# A nanobody against a Saccharothrix HEAT repeat protein

The target is a HEAT repeat protein from Saccharothrix, or possibly one domain of it. The site spans several helices, with both hydrophobic and charged side chains, and a strand near the C-terminus.

Target sequence: MLADIRTGDPQVANQALLELTYDDPDGDWVEPILLEHLAPKYDVRLRLLATTCLGHLARIHGKITRGTVVPTLRTLLSDPVVGGTAQDALDDIDQFAPAEPRARP

Starting nanobody: QVQLQESGGGLVQPGGSLRLSCAASGSISSDNYMGWYRQTPGNQRELVATIDDDGRTAYADSLKGRFTISRENAENTVYLQMNSLKPEDTAIYYCKYAGYIGGFFYESYWGQGTQVTVSS

Here is the predicted structure of the unmutated complex.
Amino acid sequence: MLADIRTGDPQVANQALLELTYDDPDGDWVEPILLEHLAPKYDVRLRLLATTCLGHLARIHGKITRGTVVPTLRTLLSDPVVGGTAQDALDDIDQFAPAEPRARP
Amino acid sequence: QVQLQESGGGLVQPGGSLRLSCAASGSISSDNYMGWYRQTPGNQRELVATIDDDGRTAYADSLKGRFTISRENAENTVYLQMNSLKPEDTAIYYCKYAGYIGGFFYESYWGQGTQVTVSS
């Protein structure tokens, strides 16, 4: 799967990244892989998917490394390509992996 | 597709209360959350409150205790009770819906926004 991300074919890389995100049982291994693929050197569709998948990690696992992920996503908020997606990912993190335990109504 | 209908904004005195509502219709995912974000001119939208289909909530820290979100799942409608309103709560309040289809597909939709103005 890592080799598929590096192929240069955007559709193969996107599918591999999505599969890694859902296949990692606790998210700790894939999280730095997602963070790497936010960089401007990567294809825009891969950047968008990596941003979305950080939100998926929070949703799937109920946790995320907030000290690293949140500041990184916040630097992207003004990016004209990924900023809206970064906001969606931050919203997911707030909903599913908050810093404090969530109250139920 | 999901459509959002917002209501309940307006002008209110400091210390007053307002209740916002947002009804979602269309293809509603069973795995979703809804809520409000607010925006002032020249600033990014900021979280106010959200609630998912299981009733789990998130609030902006600064608003905790003054604002309460609730949800009627049968109508896919969320309510924001805003108490002890202050001039700094003046903003456009946007409803958001975010849903997950099949565990893979994410979608989000925003309402048109409703103005809340807190002024003497």

Residues are numbered sequentially along each chain, not by an antibody scheme. All structures and outcomes here come from computation, and no affinity has been measured. Mutations are always in the binder, and each trial is compared with the baseline, the best design so far.

## The acidic helix and its surroundings

Problem: In CDR3, Ala98 has no steady contact and Ser108 hydrogen-bonds to target Asp88. What does Ala98Arg + Ser108Asn do?

Solution: The modelled interaction gets much stronger, and this becomes the baseline. Arg98 forms salt bridges with target Asp88 and Asp92, while Asn108 keeps the Asp88 bond. A positive charge between two carboxylates probably outweighs some lost packing by binder Tyr33, though neither mutation is tested alone.

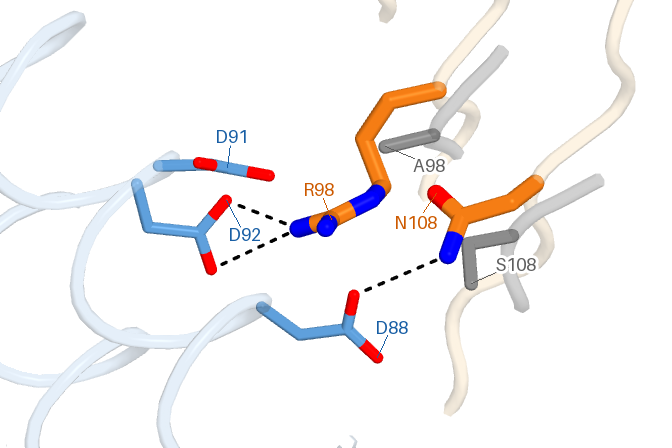
Ala98Arg + Ser108Asn by target Asp88, Asp91 and Asp92, with old side chains gray, new ones orange and target residues blue. Here and below, any dashes link polar atoms that lie close in one sampled model; the text goes by what most predictions agree on, which may be fewer bonds.

Problem: Thr50 in CDR2 hydrogen-bonds to target Gln95, and Arg98 bridges the two aspartates. How does Thr50Ala + Arg98Trp fare?

Solution: The modelled interaction is far weaker, with no reliable pose. Alanine lacks the hydroxyl and tryptophan the charge, so either loss could matter.

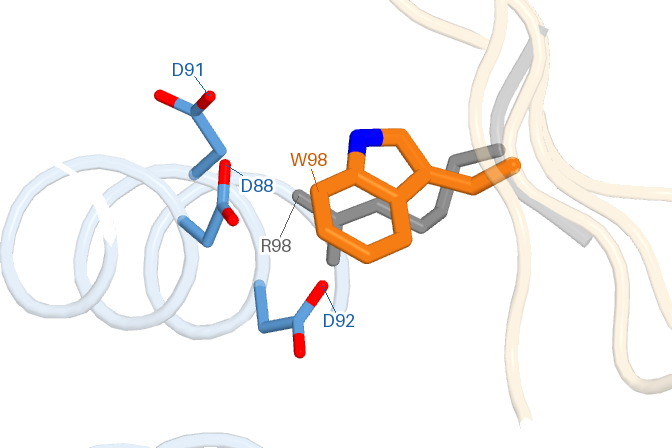
Arg98Trp laid onto the earlier pose, beside target Asp88, Asp91 and Asp92.

Problem: Tyr33 in CDR1 hydrogen-bonds to target Asp92 and packs against Gln95 and Phe96. What follows from Tyr33Phe + Arg98Ser, which also replaces the bridging arginine?

Solution: A much weaker modelled interaction results, and the binder's placement is uncertain. Removing two partners of target Asp92 at once is a plausible cause.

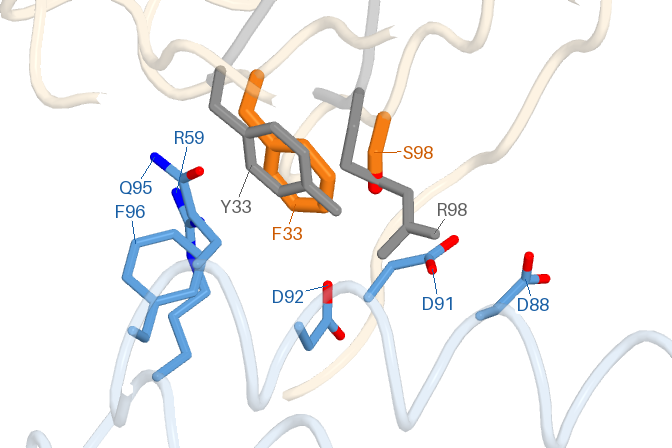
Tyr33Phe + Arg98Ser near target Asp88, Asp92, Gln95 and Phe96.

Problem: Asp31 in CDR1 pairs with target Arg59, and Thr50 bonds to target Gln95. What about Asp31Thr + Thr50Lys?

Solution: The modelled interaction weakens sharply, leaving no trustworthy pose. Threonine cannot keep the salt bridge, and lysine may be too long for position 50.

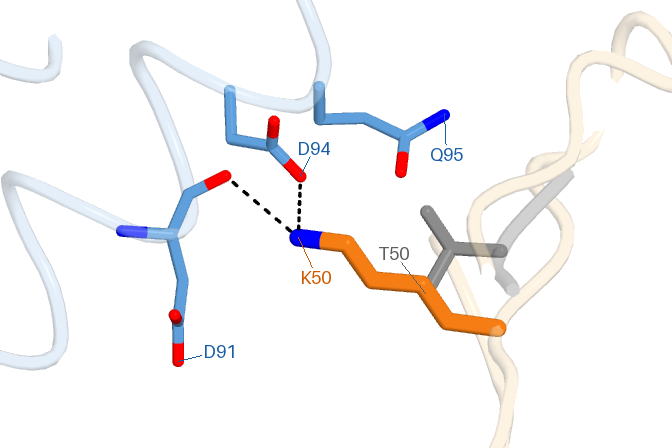
Thr50Lys near target Asp91, Asp94 and Gln95.

Problem: Arg56 makes a backbone hydrogen bond to target Gln95. Phe104 contacts target Leu18, Tyr22 and His56, and Tyr106 contacts target Thr52 and Asp88. What does Arg56Tyr + Phe104Ser + Tyr106Gln do?

Solution: It makes the modelled interaction much weaker, and no convincing complex emerges. Losing two CDR3 rings may cost packing, but the three effects cannot be separated.

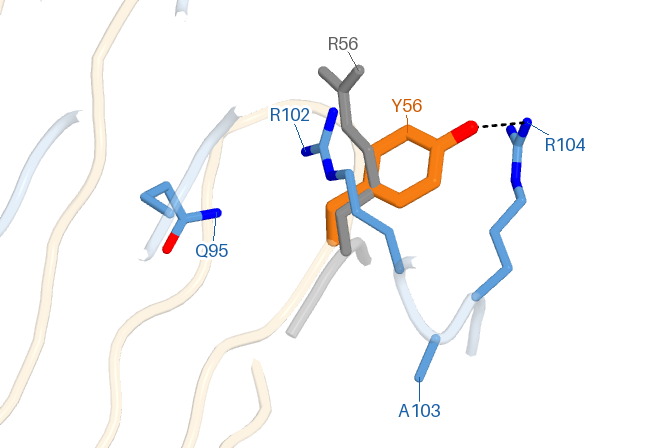
Arg56Tyr near target Gln95, Arg102, Ala103 and Arg104.

Problem: Tyr33 touches target Asp92, Gln95 and Phe96, while Asp54 has no steady partner. How does Tyr33Arg + Asp54Ser compare?

Solution: The modelled interaction is much weaker and the pose unresolved. Despite the nearby acids, arginine may be a poor substitute for a ring that both packs and hydrogen-bonds.

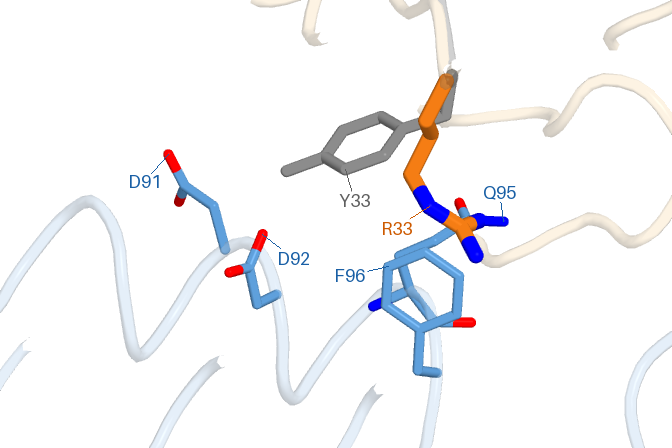
Tyr33Arg laid onto the earlier pose, by target Asp92, Gln95 and Phe96.

Problem: Gly55 makes no steady contact, and Arg98 pairs with target Asp88 and Asp92. What happens with Gly55Tyr + Arg98Tyr?

Solution: The modelled interaction gets far weaker, without a dependable pose. All three replacements of Arg98 remove its charge, suggesting that it matters, although each comes with another mutation.

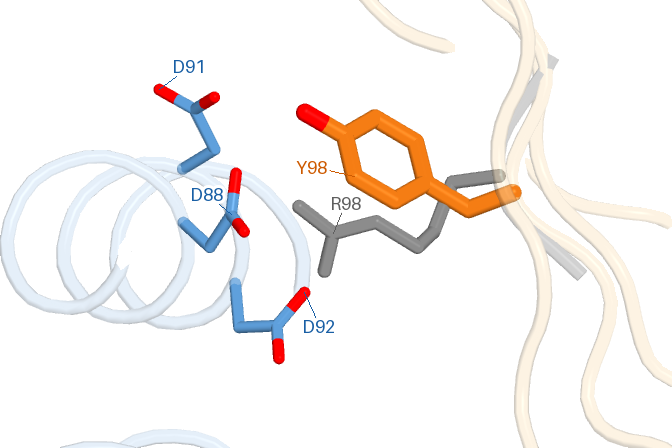
Arg98Tyr laid onto the earlier pose, by target Asp88, Asp91 and Asp92.

## The CDR3 tip and the CDR2 flank

Problem: Thr57 has no steady partner, and Gly103 bonds through its backbone to target Tyr22 and Arg59. What does Thr57Tyr + Gly103Trp bring?

Solution: The modelled interaction gets stronger, giving a new baseline. Trp103 packs against target Leu18, Thr21, Tyr22 and Ile60 and keeps the Arg59 bond. Tyr57 lies along target Arg102 to Pro105. Both rings probably help by covering more surface.

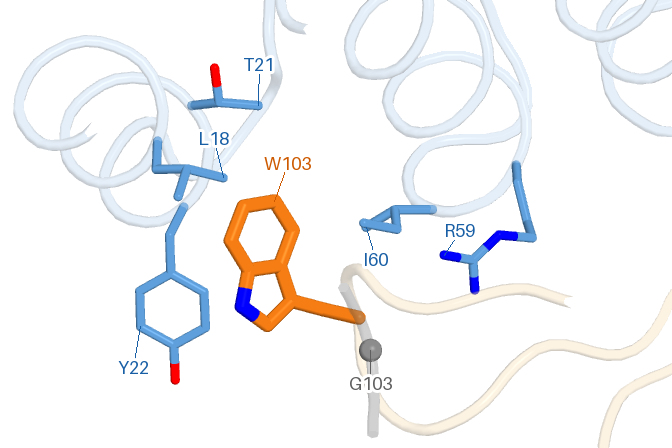
Gly103Trp among target Leu18, Thr21, Tyr22, Arg59 and Ile60.

Problem: Asp52 hydrogen-bonds to target Gln95, the Asp54 backbone now bonds to target Arg104, and Tyr106 rests on target Thr52. What comes of Asp52Gly + Asp54Glu + Tyr106Gln?

Solution: The modelled interaction weakens. Gln106 gains a hydrogen bond to target His56, but Gly52 and Glu54 only graze target Gln95. The two lost CDR2 bonds may explain the decline.

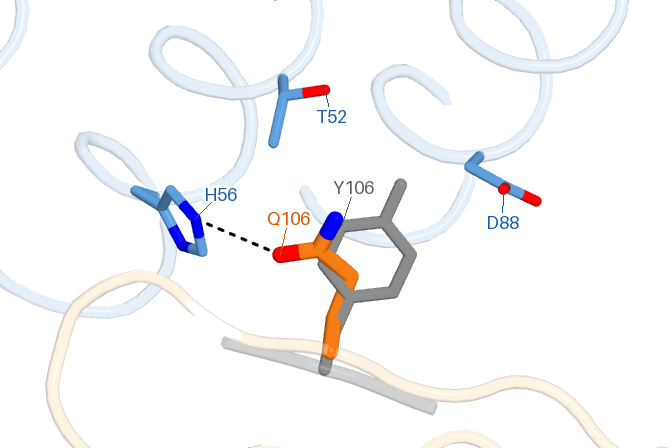
Tyr106Gln near target Thr52, His56 and Asp88.

Problem: Tyr33 contacts target Asp92, Gln95 and Phe96, and Phe104 packs against target Leu18, Leu49 and His56. How does Tyr33Arg + Phe104Val fare?

Solution: The modelled interaction is far weaker, and the binder has no settled position. Valine may be too short to fill the space, though Tyr33Arg has already accompanied a similar loss.

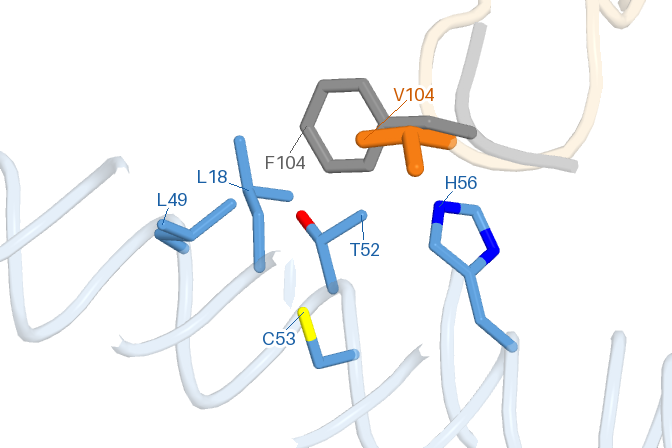
Phe104Val near target Leu18, Leu49 and His56.

Problem: Tyr59 only brushes target Arg102, and Tyr106 rests on target Thr52. What does Tyr59Arg + Tyr106Gln do?

Solution: The modelled interaction is about unchanged, and the baseline stays. The binder's Arg59 remains peripheral, while Gln106 bonds to target His56, perhaps offsetting lost packing. This suggests that the other mutations drive the earlier declines involving Tyr106Gln.

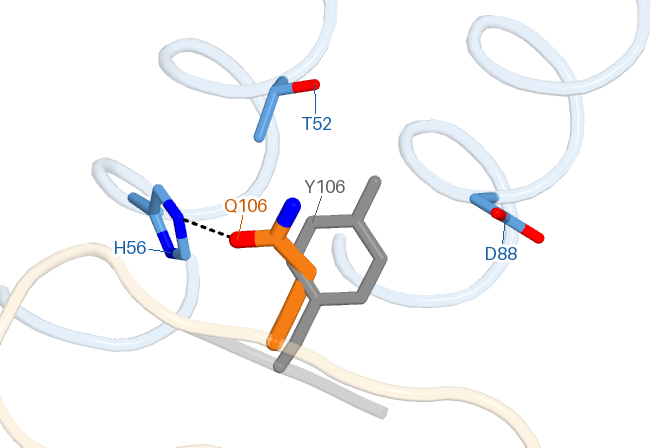
Tyr106Gln beside target Thr52, His56 and Asp88.

Problem: Tyr100 packs against target Arg59, Asp92 and Phe96 and hydrogen-bonds to Asp92. Trp103 covers the patch around target Tyr22. What about Tyr100Gln + Trp103Val?

Solution: A weaker modelled interaction follows. Gln100 holds only target Arg59, and Val103 only target Tyr22. The smaller side chains apparently cannot span as many neighbours.

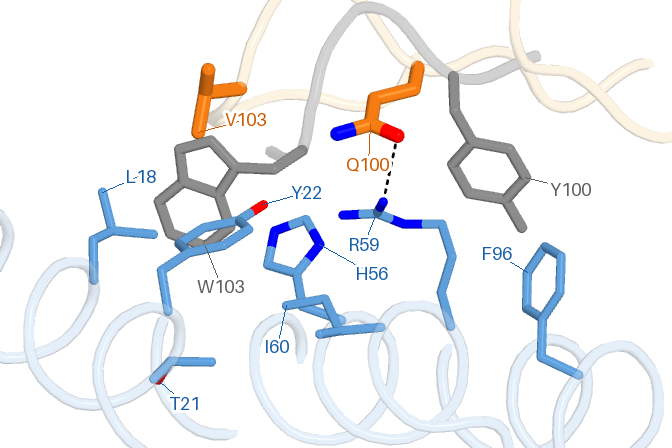
Tyr100Gln + Trp103Val near target Leu18, Tyr22, Arg59, Ile60 and Phe96.

Problem: Asp52 and Asn108 hydrogen-bond to target Gln95 and Asp88 respectively, and Trp103 covers the Tyr22 patch. How does Asp52Arg + Trp103Met + Asn108Ser compare?

Solution: The modelled interaction weakens greatly. Arg52 packs against target Gln95 and Phe96 without the hydrogen bond, Met103 reaches only Tyr22, and Ser108 scarcely meets Asp88. The losses probably add up.

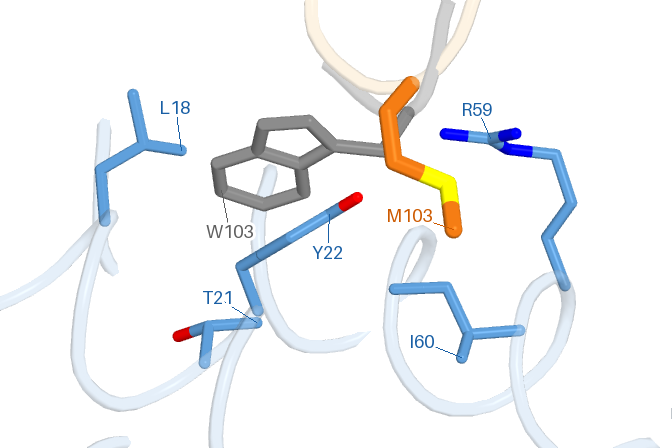
Trp103Met near target Leu18, Thr21, Tyr22, Arg59 and Ile60.

## Along the target's C-terminal strand

Problem: The Asp54 backbone bonds to target Arg104, Tyr57 lies along the strand, and Tyr59 brushes target Arg102. What does Asp54Ser + Tyr57Phe + Tyr59Glu do?

Solution: It strengthens the modelled interaction and becomes the baseline. Ser54 makes little contact, but Glu59 forms a salt bridge with target Arg104. Phe57 packs along the strand and pairs backbones with target Arg102, while framework Ile69 gains a backbone bond to Arg104. Matching the strand's positive charge probably contributes.

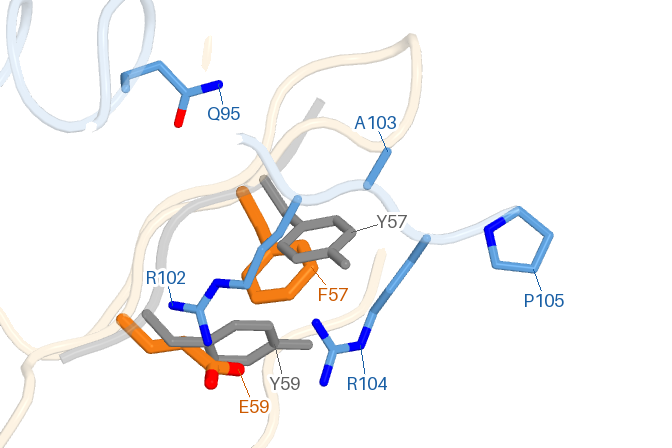
Tyr57Phe + Tyr59Glu beside target Arg102, Ala103, Arg104 and Pro105.

Problem: Ser54 grazes target Arg104, and Glu59 pairs with it. What follows from Ser54Asn + Glu59Gln?

Solution: The modelled interaction gets weaker. Asn54 has no steady partner, Gln59 only brushes target Arg102, and binder Gly55 and Ile69 lose their bonds to Arg104. Since glutamine resembles glutamate in size, the missing charge is the likely cause.

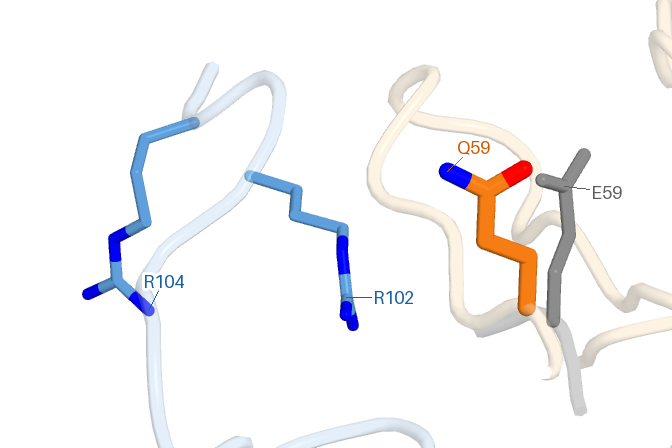
Glu59Gln near target Arg102 and Arg104.

Problem: Gly55 pairs backbones with target Arg104, and Ala58 packs against target Asp94. How does Gly55Glu + Ala58Asp fare?

Solution: The modelled interaction is weaker. Asp58 gains a salt bridge with target Arg102 but sits near the like-charged Asp94, and Glu55 and Phe57 lack the earlier backbone bonds. Repulsion and disturbed strand pairing may outweigh the new bridge.

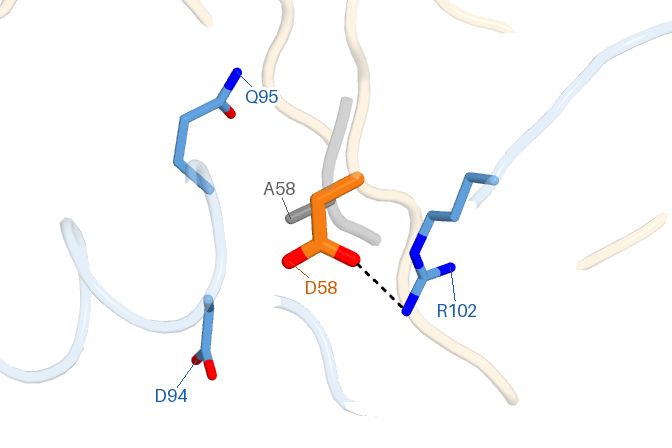
Ala58Asp near target Asp94, Gln95 and Arg102.

Problem: Asp52 bonds to target Gln95, Phe57 lines the strand, and Trp103 covers the Tyr22 patch. What happens with Asp52Thr + Phe57Ile + Trp103Leu?

Solution: The modelled interaction gets much weaker. Thr52 packs against target Gln95 and Phe96 without the hydrogen bond, Ile57 hardly meets the strand, and Leu103 packs only against Tyr22. The Glu59 salt bridge also disappears. Hydrophobicity alone seems insufficient to replace the rings.

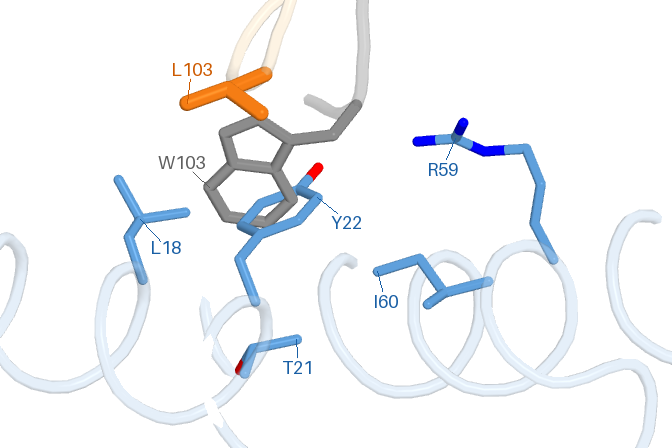
Trp103Leu near target Leu18, Thr21, Tyr22, Arg59 and Ile60.

Problem: Asp53 has no steady contact, while Phe57 lines the strand and Trp103 covers the Tyr22 patch. What does Asp53Ser + Phe57Thr + Trp103Leu do?

Solution: It leaves the modelled interaction far weaker. Ser53 finds no partner, and Thr57 loses the strand. Leu103 keeps the backbone bond to target Arg59 but packs only against Tyr22. With Asp52 retained here, losing the two rings is the likeliest explanation.

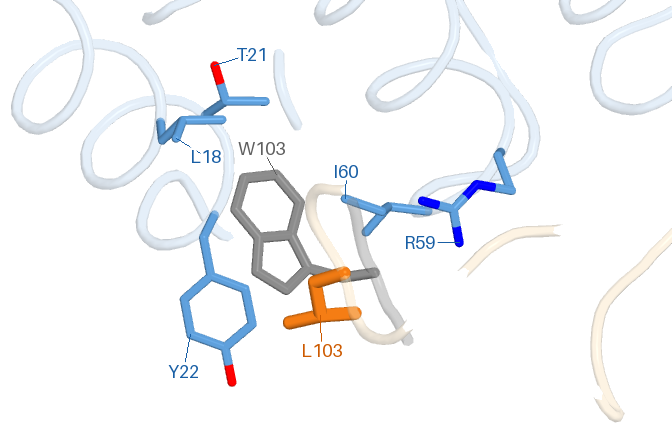
Trp103Leu beside target Leu18, Thr21, Tyr22, Arg59 and Ile60.

## What this target asks of a binder

The best design carries Asp54Ser + Thr57Phe + Tyr59Glu + Ala98Arg + Gly103Trp + Ser108Asn. Its modelled interaction is much stronger than the starting nanobody's, and its pose is predicted with confidence.

Final sequence: QVQLQESGGGLVQPGGSLRLSCAASGSISSDNYMGWYRQTPGNQRELVATIDDSGRFAEADSLKGRFTISRENAENTVYLQMNSLKPEDTAIYYCKYRGYIGWFFYENYWGQGTQVTVSS

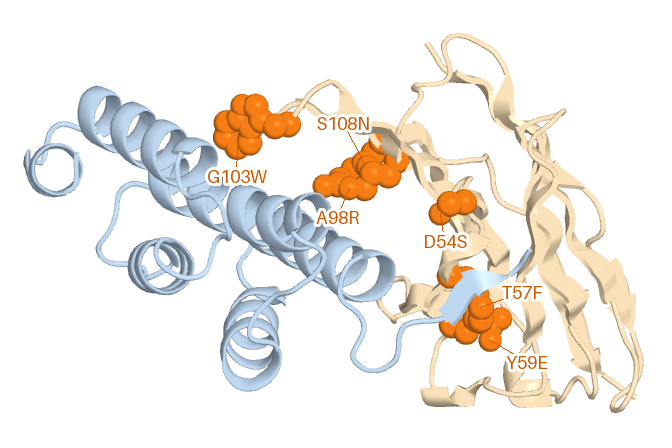
The final complex, with the target pale blue, the binder pale orange and side chains that differ from the start as orange spheres.

The predictions favor matched charges: binder Arg98 and Lys96 at the acidic helix, Glu59 against target Arg104, and Asp31 against target Arg59. They favor aromatic rings at binder positions 33, 57, 100, 103 and 104, with tryptophan at 103 spanning the hydrophobic patch and tyrosine hydroxyls at 33 and 100 reaching target Asp92. Short polar side chains at binder positions 50 and 52 suit target Gln95, while position 106 appears more tolerant.

Because the mutations come in groups, these preferences are inferences. The predictions argue against neutralizing binder Arg98 or Glu59, shrinking those key rings, replacing Gly55, or placing an acid beside target Asp94.